Reading a minibinder's interface with lactoylglutathione lyase

The binder covers a stretch of beta strands and neighbouring loops on lactoylglutathione lyase from Alphaproteobacteria, a surface where hydrophobic side chains lie among charged ones. All structures and binding outcomes here are computer predictions, not measurements.

The target sequence: MQLDHITIRTSDLPRARAFFLEVFPDLEERPRPKAIERIPGHWLYSGEEPIVHLIGSFGGQLAHGGEAWDHIGFRLDDFAGFRDRLERLKIAYAPMELPELCERRLFFRTPGGPLIEAVFRDTQN

The starting binder, 89 residues long: STQEKIKRVVRNFILYLNLSRGKPEKVKKMMREILKTEDKKEMIKKLEELLKEIEKEKGKTFDFNGPLQIFFVFLQNLLDELKEEVKNQ

In silico complex, binder last:
């Protein structure tokens, strides 16, 4: 298991993008999957991995300053085993597939509310 | 089929809304009606109404966070695809 990405929701995408690229010079922007290109946002890469996801926010319940942590992603193996463990633990979850990246995803919350994404890339061996 | 893809996304979207504190029951009811729909033109109409309702409710009933925006856009893409299929009949 490893940390896959962070996602930040912001009402000021140009400001957030500039901040990350200036503070972390090893990050570079690359195109996002076509499936999500309609959403205003940026993916910032370290090497070949998009470790920072910026996504536009359109009002709502943002933290102070118009930005919020949206969720954290972990990369794992064994989608079926992980899903079965969530079910045994009675943890509600939602799947999402992104075939363009050969990824399957499971979303769930901690007991306190923070959103977590589990990312699986092993479906296309 | 496009209808089967739409229904799969809608089922997963309902599960995602079940993680919400806001209890978006009207939206979930509309989604369940889409799952019962077989006609392409009827499904197009129900999807348009659904997406309009989600836009209306953002920031009120539920948090329009990253994954919700992704589900929304998935449905927009599939709606466009279904409309194109009907246009080409």
């Amino acid at each position: 298991m490893q940390l896959d990405h962070i996602t930040i929701r912001t009402s000021d995408l140009p400001r957030a993008r500039a901040f990350f690229l200036e503070v972390f010079p090893d990050l570079e922007e690359r195109p996002r999957p076509k499936a999500i290109e309609r959403i205003p946002g940026h993916w910032l890469y370290s090497g070949e991995e998009p470790i920072v996801h910026l996504i536009g926010s359109f009002g709502g319940q943002l933290a102070h300053g118009g930005e919020a942590w949206d969720h954290i992603g972990f990369r794992l193996d064994d989608f079926a085993g992980f899903r079965d463990r969530l079910e045994r633990l009675k943890i509600a979850y939602a799947p999402m597939e992104l075939p363009e990246l050969c990824e399957r995803r499971l979303f769930f919350r901690t007991p306190g509310g923070p959103l977590i994404e589990a990312v699986f890339r092993d479906t296309q061996n | 089929s496009t209808q089967e893809k739409i229904k799969r996304v809608v089922r997963n979207f309902i599960l995602y809304l079940n993680l919400s504190r806001g209890k978006p029951e009207k939206v979930k009811k509309m989604m369940r009606e889409i799952l019962k729909t077989e006609d392409k033109k009827e499904m197009i109409k129900k999807l348009e109404e659904l997406l309009k309702e989600i836009e209306k409710e953002k920031g009120k009933t539920f948090d329009f966070n990253g994954p919700l925006q992704i589900f929304f856009v998935f449905l927009q893409n599939l709606l466009d695809e279904l409309k194109e299929e009907v246009k080409n009949q």

The binder makes contact through helix 1, helix 4 and the loop before helix 4. Every change is in the binder, and each mutant is compared with the parent, the best design so far.

Q: Binder Leu15 rests on target Ala94 and Pro95, and binder Ile70 on target Ile36, Ile39 and Met96. Are L15D and I70V expected to increase affinity?

A: No, little difference is expected, and the parent stays. Asp15 keeps only Ala94, while Val70 keeps all three partners. Both positions seem to tolerate some trimming.

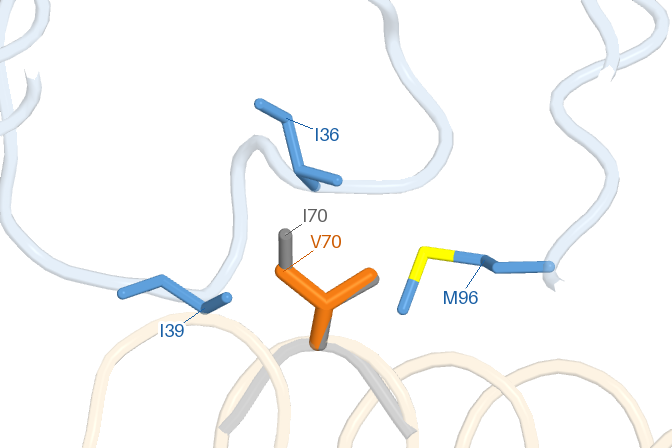
I70V beside target Ile36, Ile39 and Met96, with the old side chain gray, the new one orange and the target blue. Dashes in these pictures mark polar contacts in a single prediction; the text counts only contacts that most of the models share.

Q: Binder Gly59 grazes target Gly60, and binder Pro67 lies against target His71, Phe107 and Leu115. Do G59I and P67D give better predicted affinity?

A: No, far poorer. Ile59 finds no lasting partner, and Asp67 trades proline's packing for a negative charge near target Asp70. Repulsion probably contributes, and binder Gly66 also loses its backbone hydrogen bond to that aspartate.

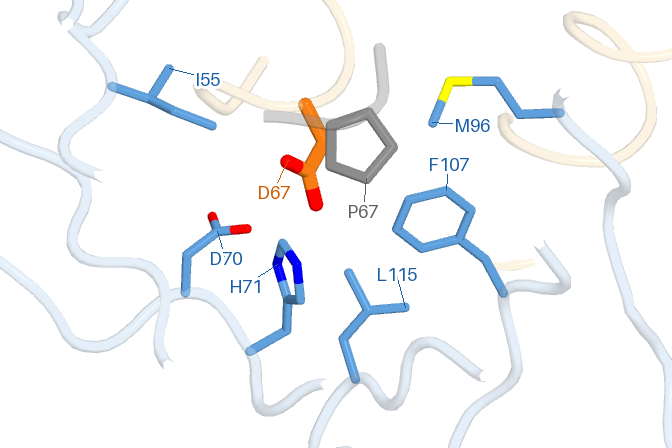
P67D among target Asp70, His71, Phe107 and Leu115.

Q: Binder Tyr16 covers target Ala94, Phe107 and Leu115, while binder Asn65 only brushes target Arg9, Asp70, Arg109 and Leu115. What is the expected outcome of Y16Q with N65D?

A: Binding is likely improved, and this mutant becomes the parent. Gln16 retains Ala94 and Phe107, and Asp65 forms a salt bridge with Arg109. The new charge pair is a plausible cause, though the changes come together.

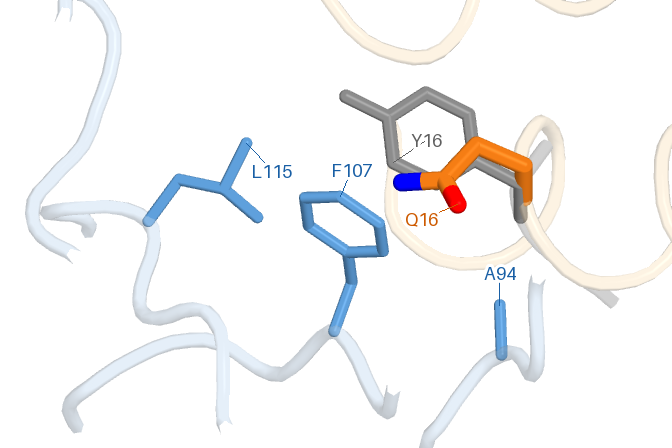
Y16Q beside target Ala94, Phe107 and Leu115.

Q: Binder Leu15 touches target Ala94 and Pro95. Binder Phe64 lies on target Phe58 and makes a backbone hydrogen bond to target Arg9. Do L15A and F64Y strengthen or weaken the modelled complex?

A: Neither, so the parent stays. Tyr64 preserves both interactions, and Ala15 keeps only Ala94. Leucine's reach to Pro95 again looks dispensable.

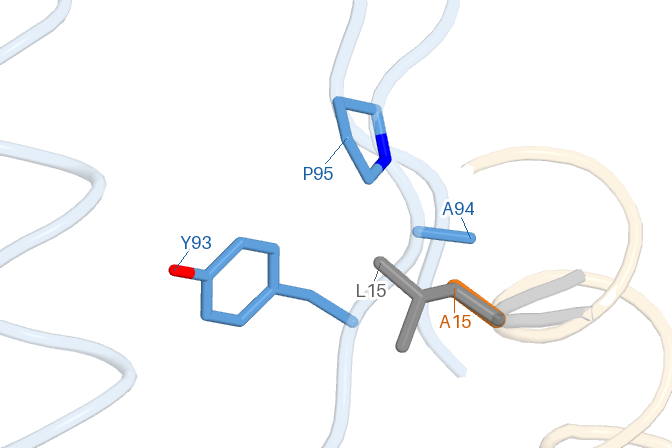
L15A near target Tyr93, Ala94 and Pro95.

Q: Binder Val73 sits against target Arg38 and Ile39, and binder Asp80 forms a salt bridge with Arg38. Is the V73R, D80G mutant likely to gain or lose affinity?

A: It is predicted to lose affinity. Arg73 still packs but brings positive charge beside Arg38, while Gly80 gives up the bridge and binder Asn77 loses its hydrogen bond there. The target arginine probably misses its polar partners.

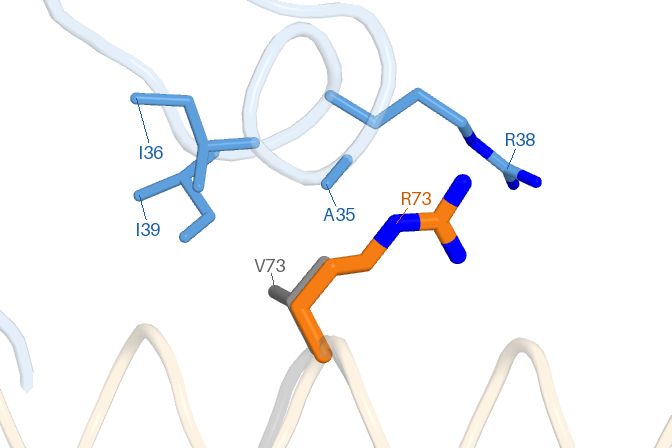
V73R beside target Arg38 and Ile39.

Q: Binder Leu19 nestles against target Ala92, Tyr93, Ala94 and Phe107, with a backbone hydrogen bond to target Arg109. Binder Asn77 hydrogen-bonds to target Arg38 and the Ala35 backbone. Are L19Y and N77H expected to enhance or reduce affinity?

A: A large reduction is expected. The mutant has no reliable bound arrangement, so its contacts cannot be read. Either ring might be too bulky for its site.

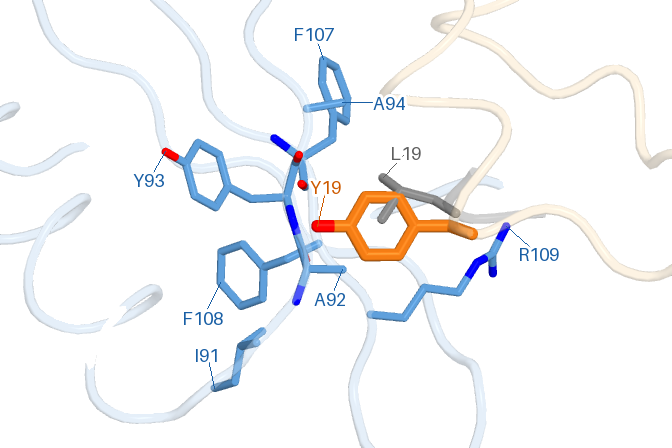
L19Y, overlaid on the parent's pose, near target Ala92, Tyr93, Ala94 and Phe107.

Q: Binder Ile70 touches target Ile36, Ile39 and Met96, and binder Phe74 touches target Ala35 and Leu98. Are I70V and F74L expected to increase affinity?

A: No, it should stay about level, and the parent is kept. Val70 holds the same partners and Leu74 keeps Leu98. Smaller hydrophobic side chains apparently suffice.

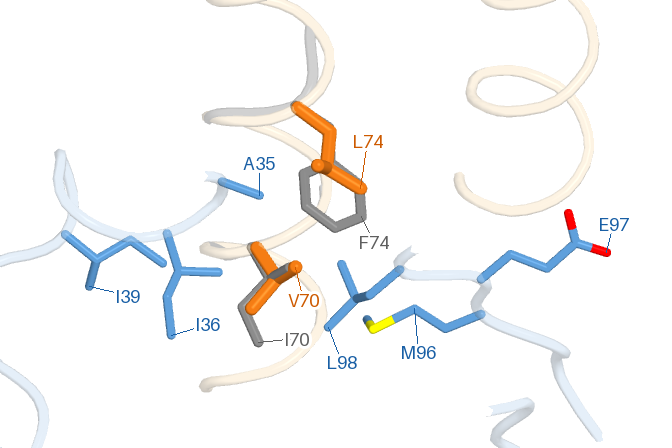
I70V and F74L among target Ala35, Ile36, Ile39, Met96 and Leu98.

Q: Binder Leu19 fills the site by target Ala92 to Ala94 and Phe107, and binder Pro67 meets target Phe107 and Leu115. Do L19M and P67K give better predicted affinity?

A: No, far poorer, and the binder's placement becomes uncertain. Methionine may fit differently from branched leucine, or lysine may suit proline's hydrophobic site badly, but no contacts settle the matter.

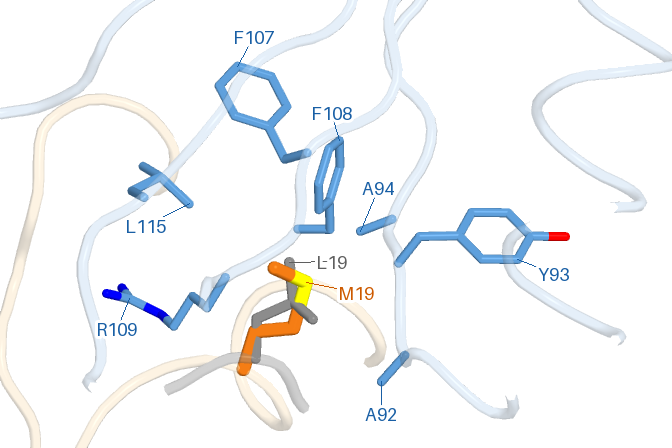
L19M near target Ala92, Tyr93, Ala94 and Phe107.

Q: Binder Phe71 lies on target Met96, and binder Phe74 on target Ala35 and Leu98. What outcome is expected from F71Y with F74E?

A: Binding is likely to be severely impaired. Tyr71 keeps Met96 and adds a hydrogen bond to the target's Pro95 backbone, but Glu74 holds on to nothing. Since leucine was tolerated at 74, lost hydrophobic packing is a reasonable suspect.

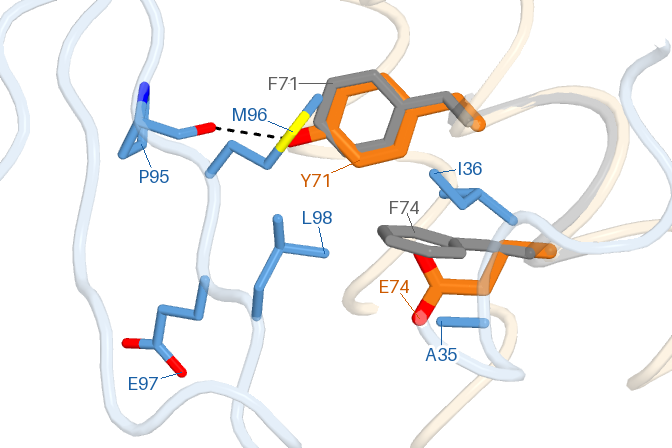
F74E and F71Y near target Ala35, Pro95, Met96 and Leu98.

Q: Binder Asn12 rests on target Pro95, and binder Asp63 forms a salt bridge with target Arg9. Do N12H and D63S strengthen or weaken the modelled complex?

A: They weaken it. His12 still meets Pro95, whereas Ser63 makes no sustained contact. The missing bridge is the likelier cost.

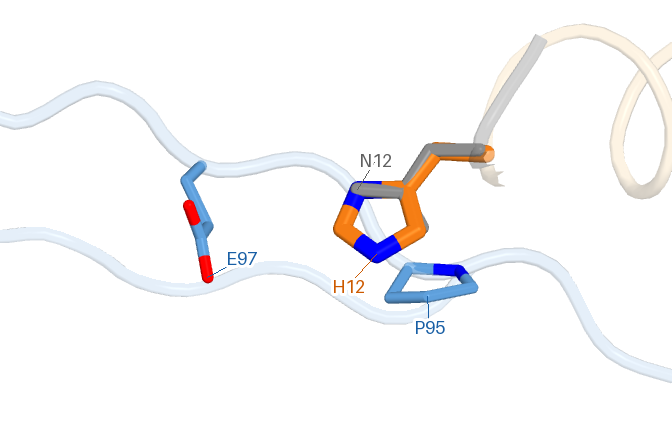
N12H beside target Pro95 and Glu97.

Q: Binder Leu19 packs against target Ala92 to Ala94 and Phe107, and binder Gln76 against target Arg38. Is the L19R, Q76R mutant likely to gain or lose affinity?

A: A heavy loss is predicted, with no dependable pose to inspect. In the parent these positions adjoin target Arg109 and Arg38, so either new arginine could be repelled.

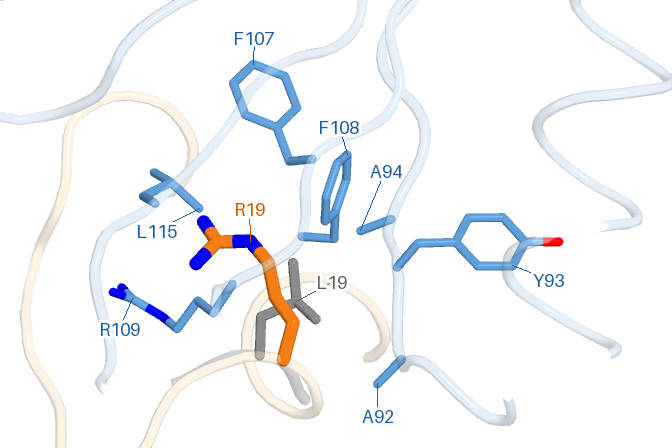
L19R near target Ala92, Tyr93, Phe107 and Arg109.

Q: Binder Asn12 touches target Pro95, and binder Asn77 hydrogen-bonds to target Ala35 and Arg38. Are N12Q and N77G expected to enhance or reduce affinity?

A: They are expected to reduce it. Gln12 keeps Pro95, but Gly77 scarcely reaches Arg38. Losing those hydrogen bonds probably matters, and glycine may also loosen the helix.

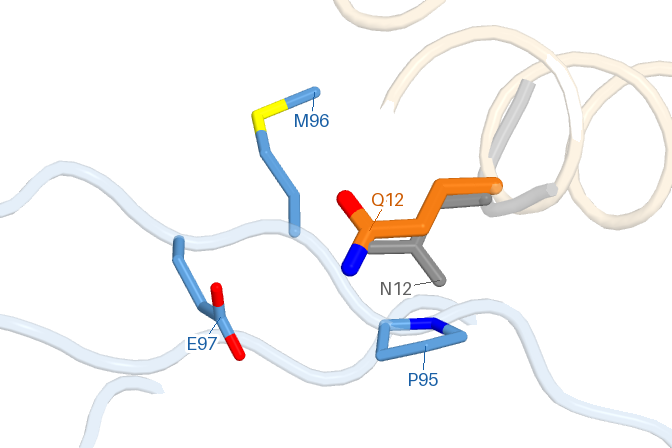
N12Q near target Pro95, Met96 and Glu97.

Q: Binder Gln16 lies on target Ala94 and Phe107, and binder Asp65 pairs with target Arg109. Are Q16I and D65N expected to increase affinity?

A: No, a decrease is expected. Ile16 keeps the same partners, but Asn65 loses the salt bridge. This supports the idea that the charge at 65 drove the earlier gain.

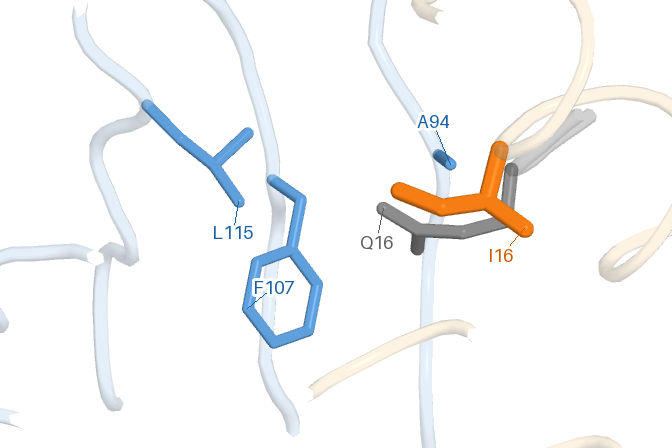
Q16I beside target Ala94, Phe107 and Leu115.

Q: Binder Asp63 and Asp65 form salt bridges with target Arg9 and Arg109, respectively. Do D63V and D65K give better predicted affinity?

A: No, far poorer. Both bridges vanish, and Lys65 puts positive charge near Arg9. Its new contacts with target Asp70 and Leu115 apparently cannot compensate.

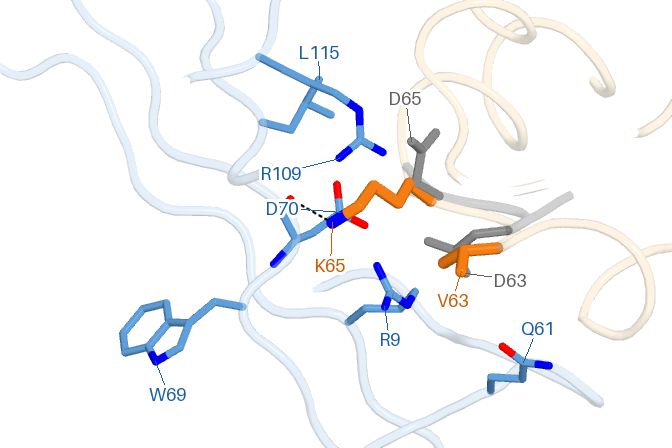
D65K and D63V near target Arg9, Asp70, Arg109 and Leu115.

Q: Binder Asn12 meets target Pro95, and binder Gly66 makes a backbone hydrogen bond to target Asp70. What is the expected outcome of N12M with G66R?

A: Binding is likely much impaired. Met12 shifts to target Met96. Arg66 keeps the backbone bond and reaches target His53, Ile55 and His71, but approaches target Arg105. Repulsion or crowding may outweigh the added contacts.

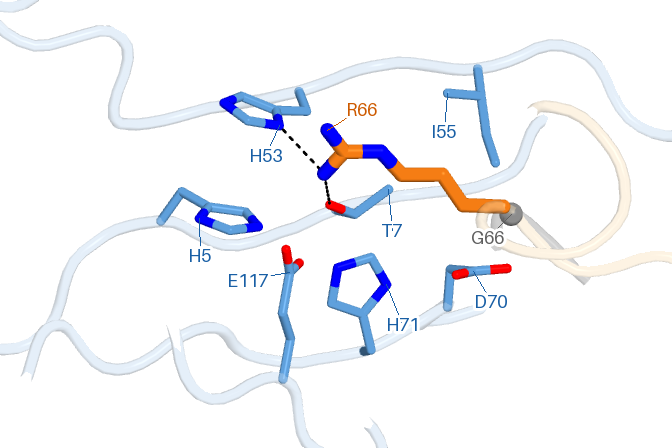
G66R among target His53, Ile55, Asp70 and His71.

Q: Binder Ile70 contacts target Ile36, Ile39 and Met96, and binder Val73 contacts target Arg38 and Ile39. Do I70E and V73A strengthen or weaken the modelled complex?

A: They strengthen it, and this mutant becomes the parent. Glu70 keeps Ile36 and forms a salt bridge with target Arg105, while Ala73 still touches Arg38. A site that looked hydrophobic has a charge within reach, which may explain the gain.

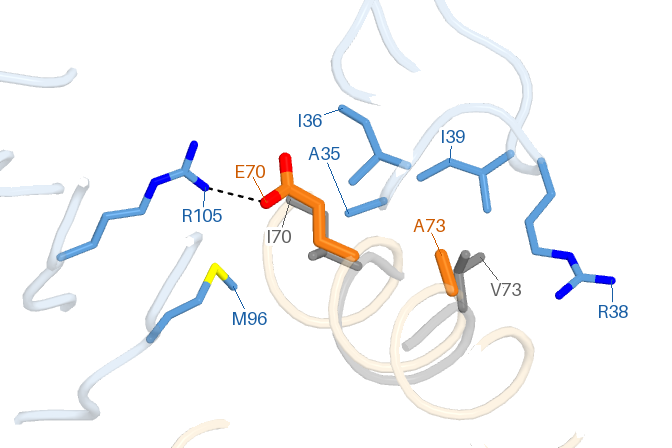
I70E and V73A near target Ile36, Arg38, Ile39 and Arg105.

Q: Binder Lys58 leans on target Phe58, and binder Asp65 pairs with target Arg109. Is the K58L, D65R mutant likely to gain or lose affinity?

A: A large loss is predicted. Leu58 keeps its contact, but Arg65 faces target Arg9 and Arg109, and binder Asp63 loses its bridge too. As with lysine, positive charge at 65 appears unwelcome.

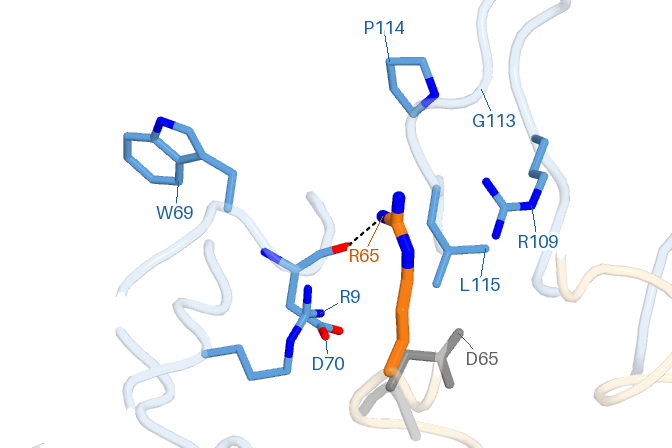
D65R near target Arg9, Asp70, Arg109 and Leu115.

Q: Binder Gly59 skims the target loop from Phe58 to Gln61. Binder Gln69 touches target Phe58 and hydrogen-bonds to the target's Gly56 backbone. Are G59Q and Q69I expected to enhance or reduce affinity?

A: Neither is expected, so the parent stays. Gln59 finds no stable partner, and Ile69 exchanges the hydrogen bond for packing on target Ile39, Ile55 and Phe58, perhaps an even trade.

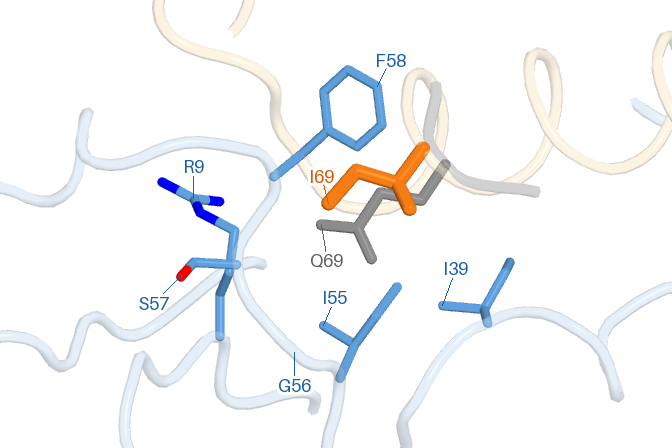
Q69I among target Ile39, Ile55, Gly56 and Phe58.

Q: Binder Lys58 rests on target Phe58, while binder Phe72 has no consistent target contact. Are K58Q and F72Y expected to increase affinity?

A: Yes, an increase is expected, and both changes are kept. Gln58 hydrogen-bonds to the backbone of target Phe58, and Tyr72 just grazes target Ile39. The new bond may help, as may removing a positive charge, though neither change is tested alone.

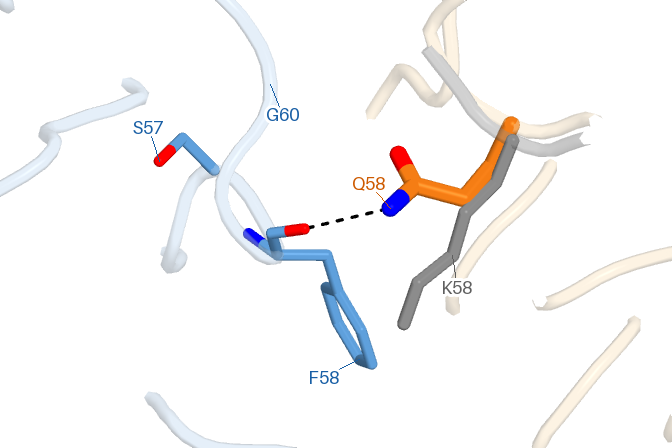
K58Q beside target Ser57, Phe58 and Gly60.

This last mutant is the best overall, predicted to bind far better than the start and with a confidently modelled interface. It carries Y16Q, K58Q, N65D, I70E, F72Y and V73A.

The final sequence: STQEKIKRVVRNFILQLNLSRGKPEKVKKMMREILKTEDKKEMIKKLEELLKEIEKEQGKTFDFDGPLQEFYAFLQNLLDELKEEVKNQ

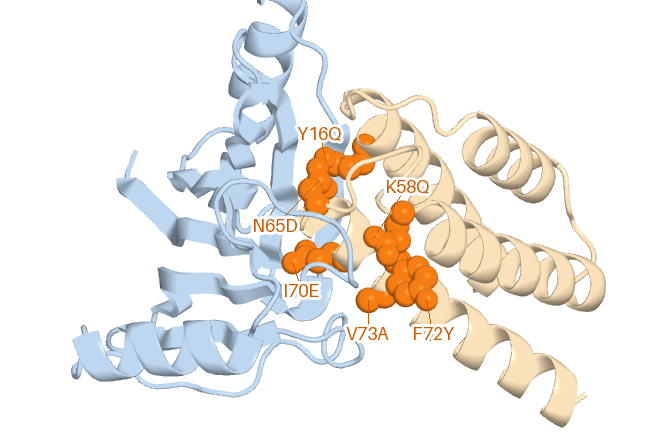
The final complex, with the target pale blue, the binder pale orange and the side chains that differ from the start as orange spheres.

What does this target want? Above all, the predictions favor acidic partners for its arginines: binder Asp63 for Arg9, Asp65 for Arg109, Glu70 for Arg105 and Asp80 for Arg38. They favor hydrophobic packing from binder Leu19 and Pro67 around target Phe107, and from binder Phe71 and Phe74 by target Met96 and Leu98, with leucine acceptable at 74. Binder Gln58 and Asn77 supply hydrogen bonds, and Gly66 is best left small. Binder positions 15, 64 and 69 allow some variation.

The predictions disfavor positive charge near the target's arginines, charge at binder positions 67 and 74, and replacing Leu19 or Asn77. Because the changes come in pairs, each of these preferences remains an inference.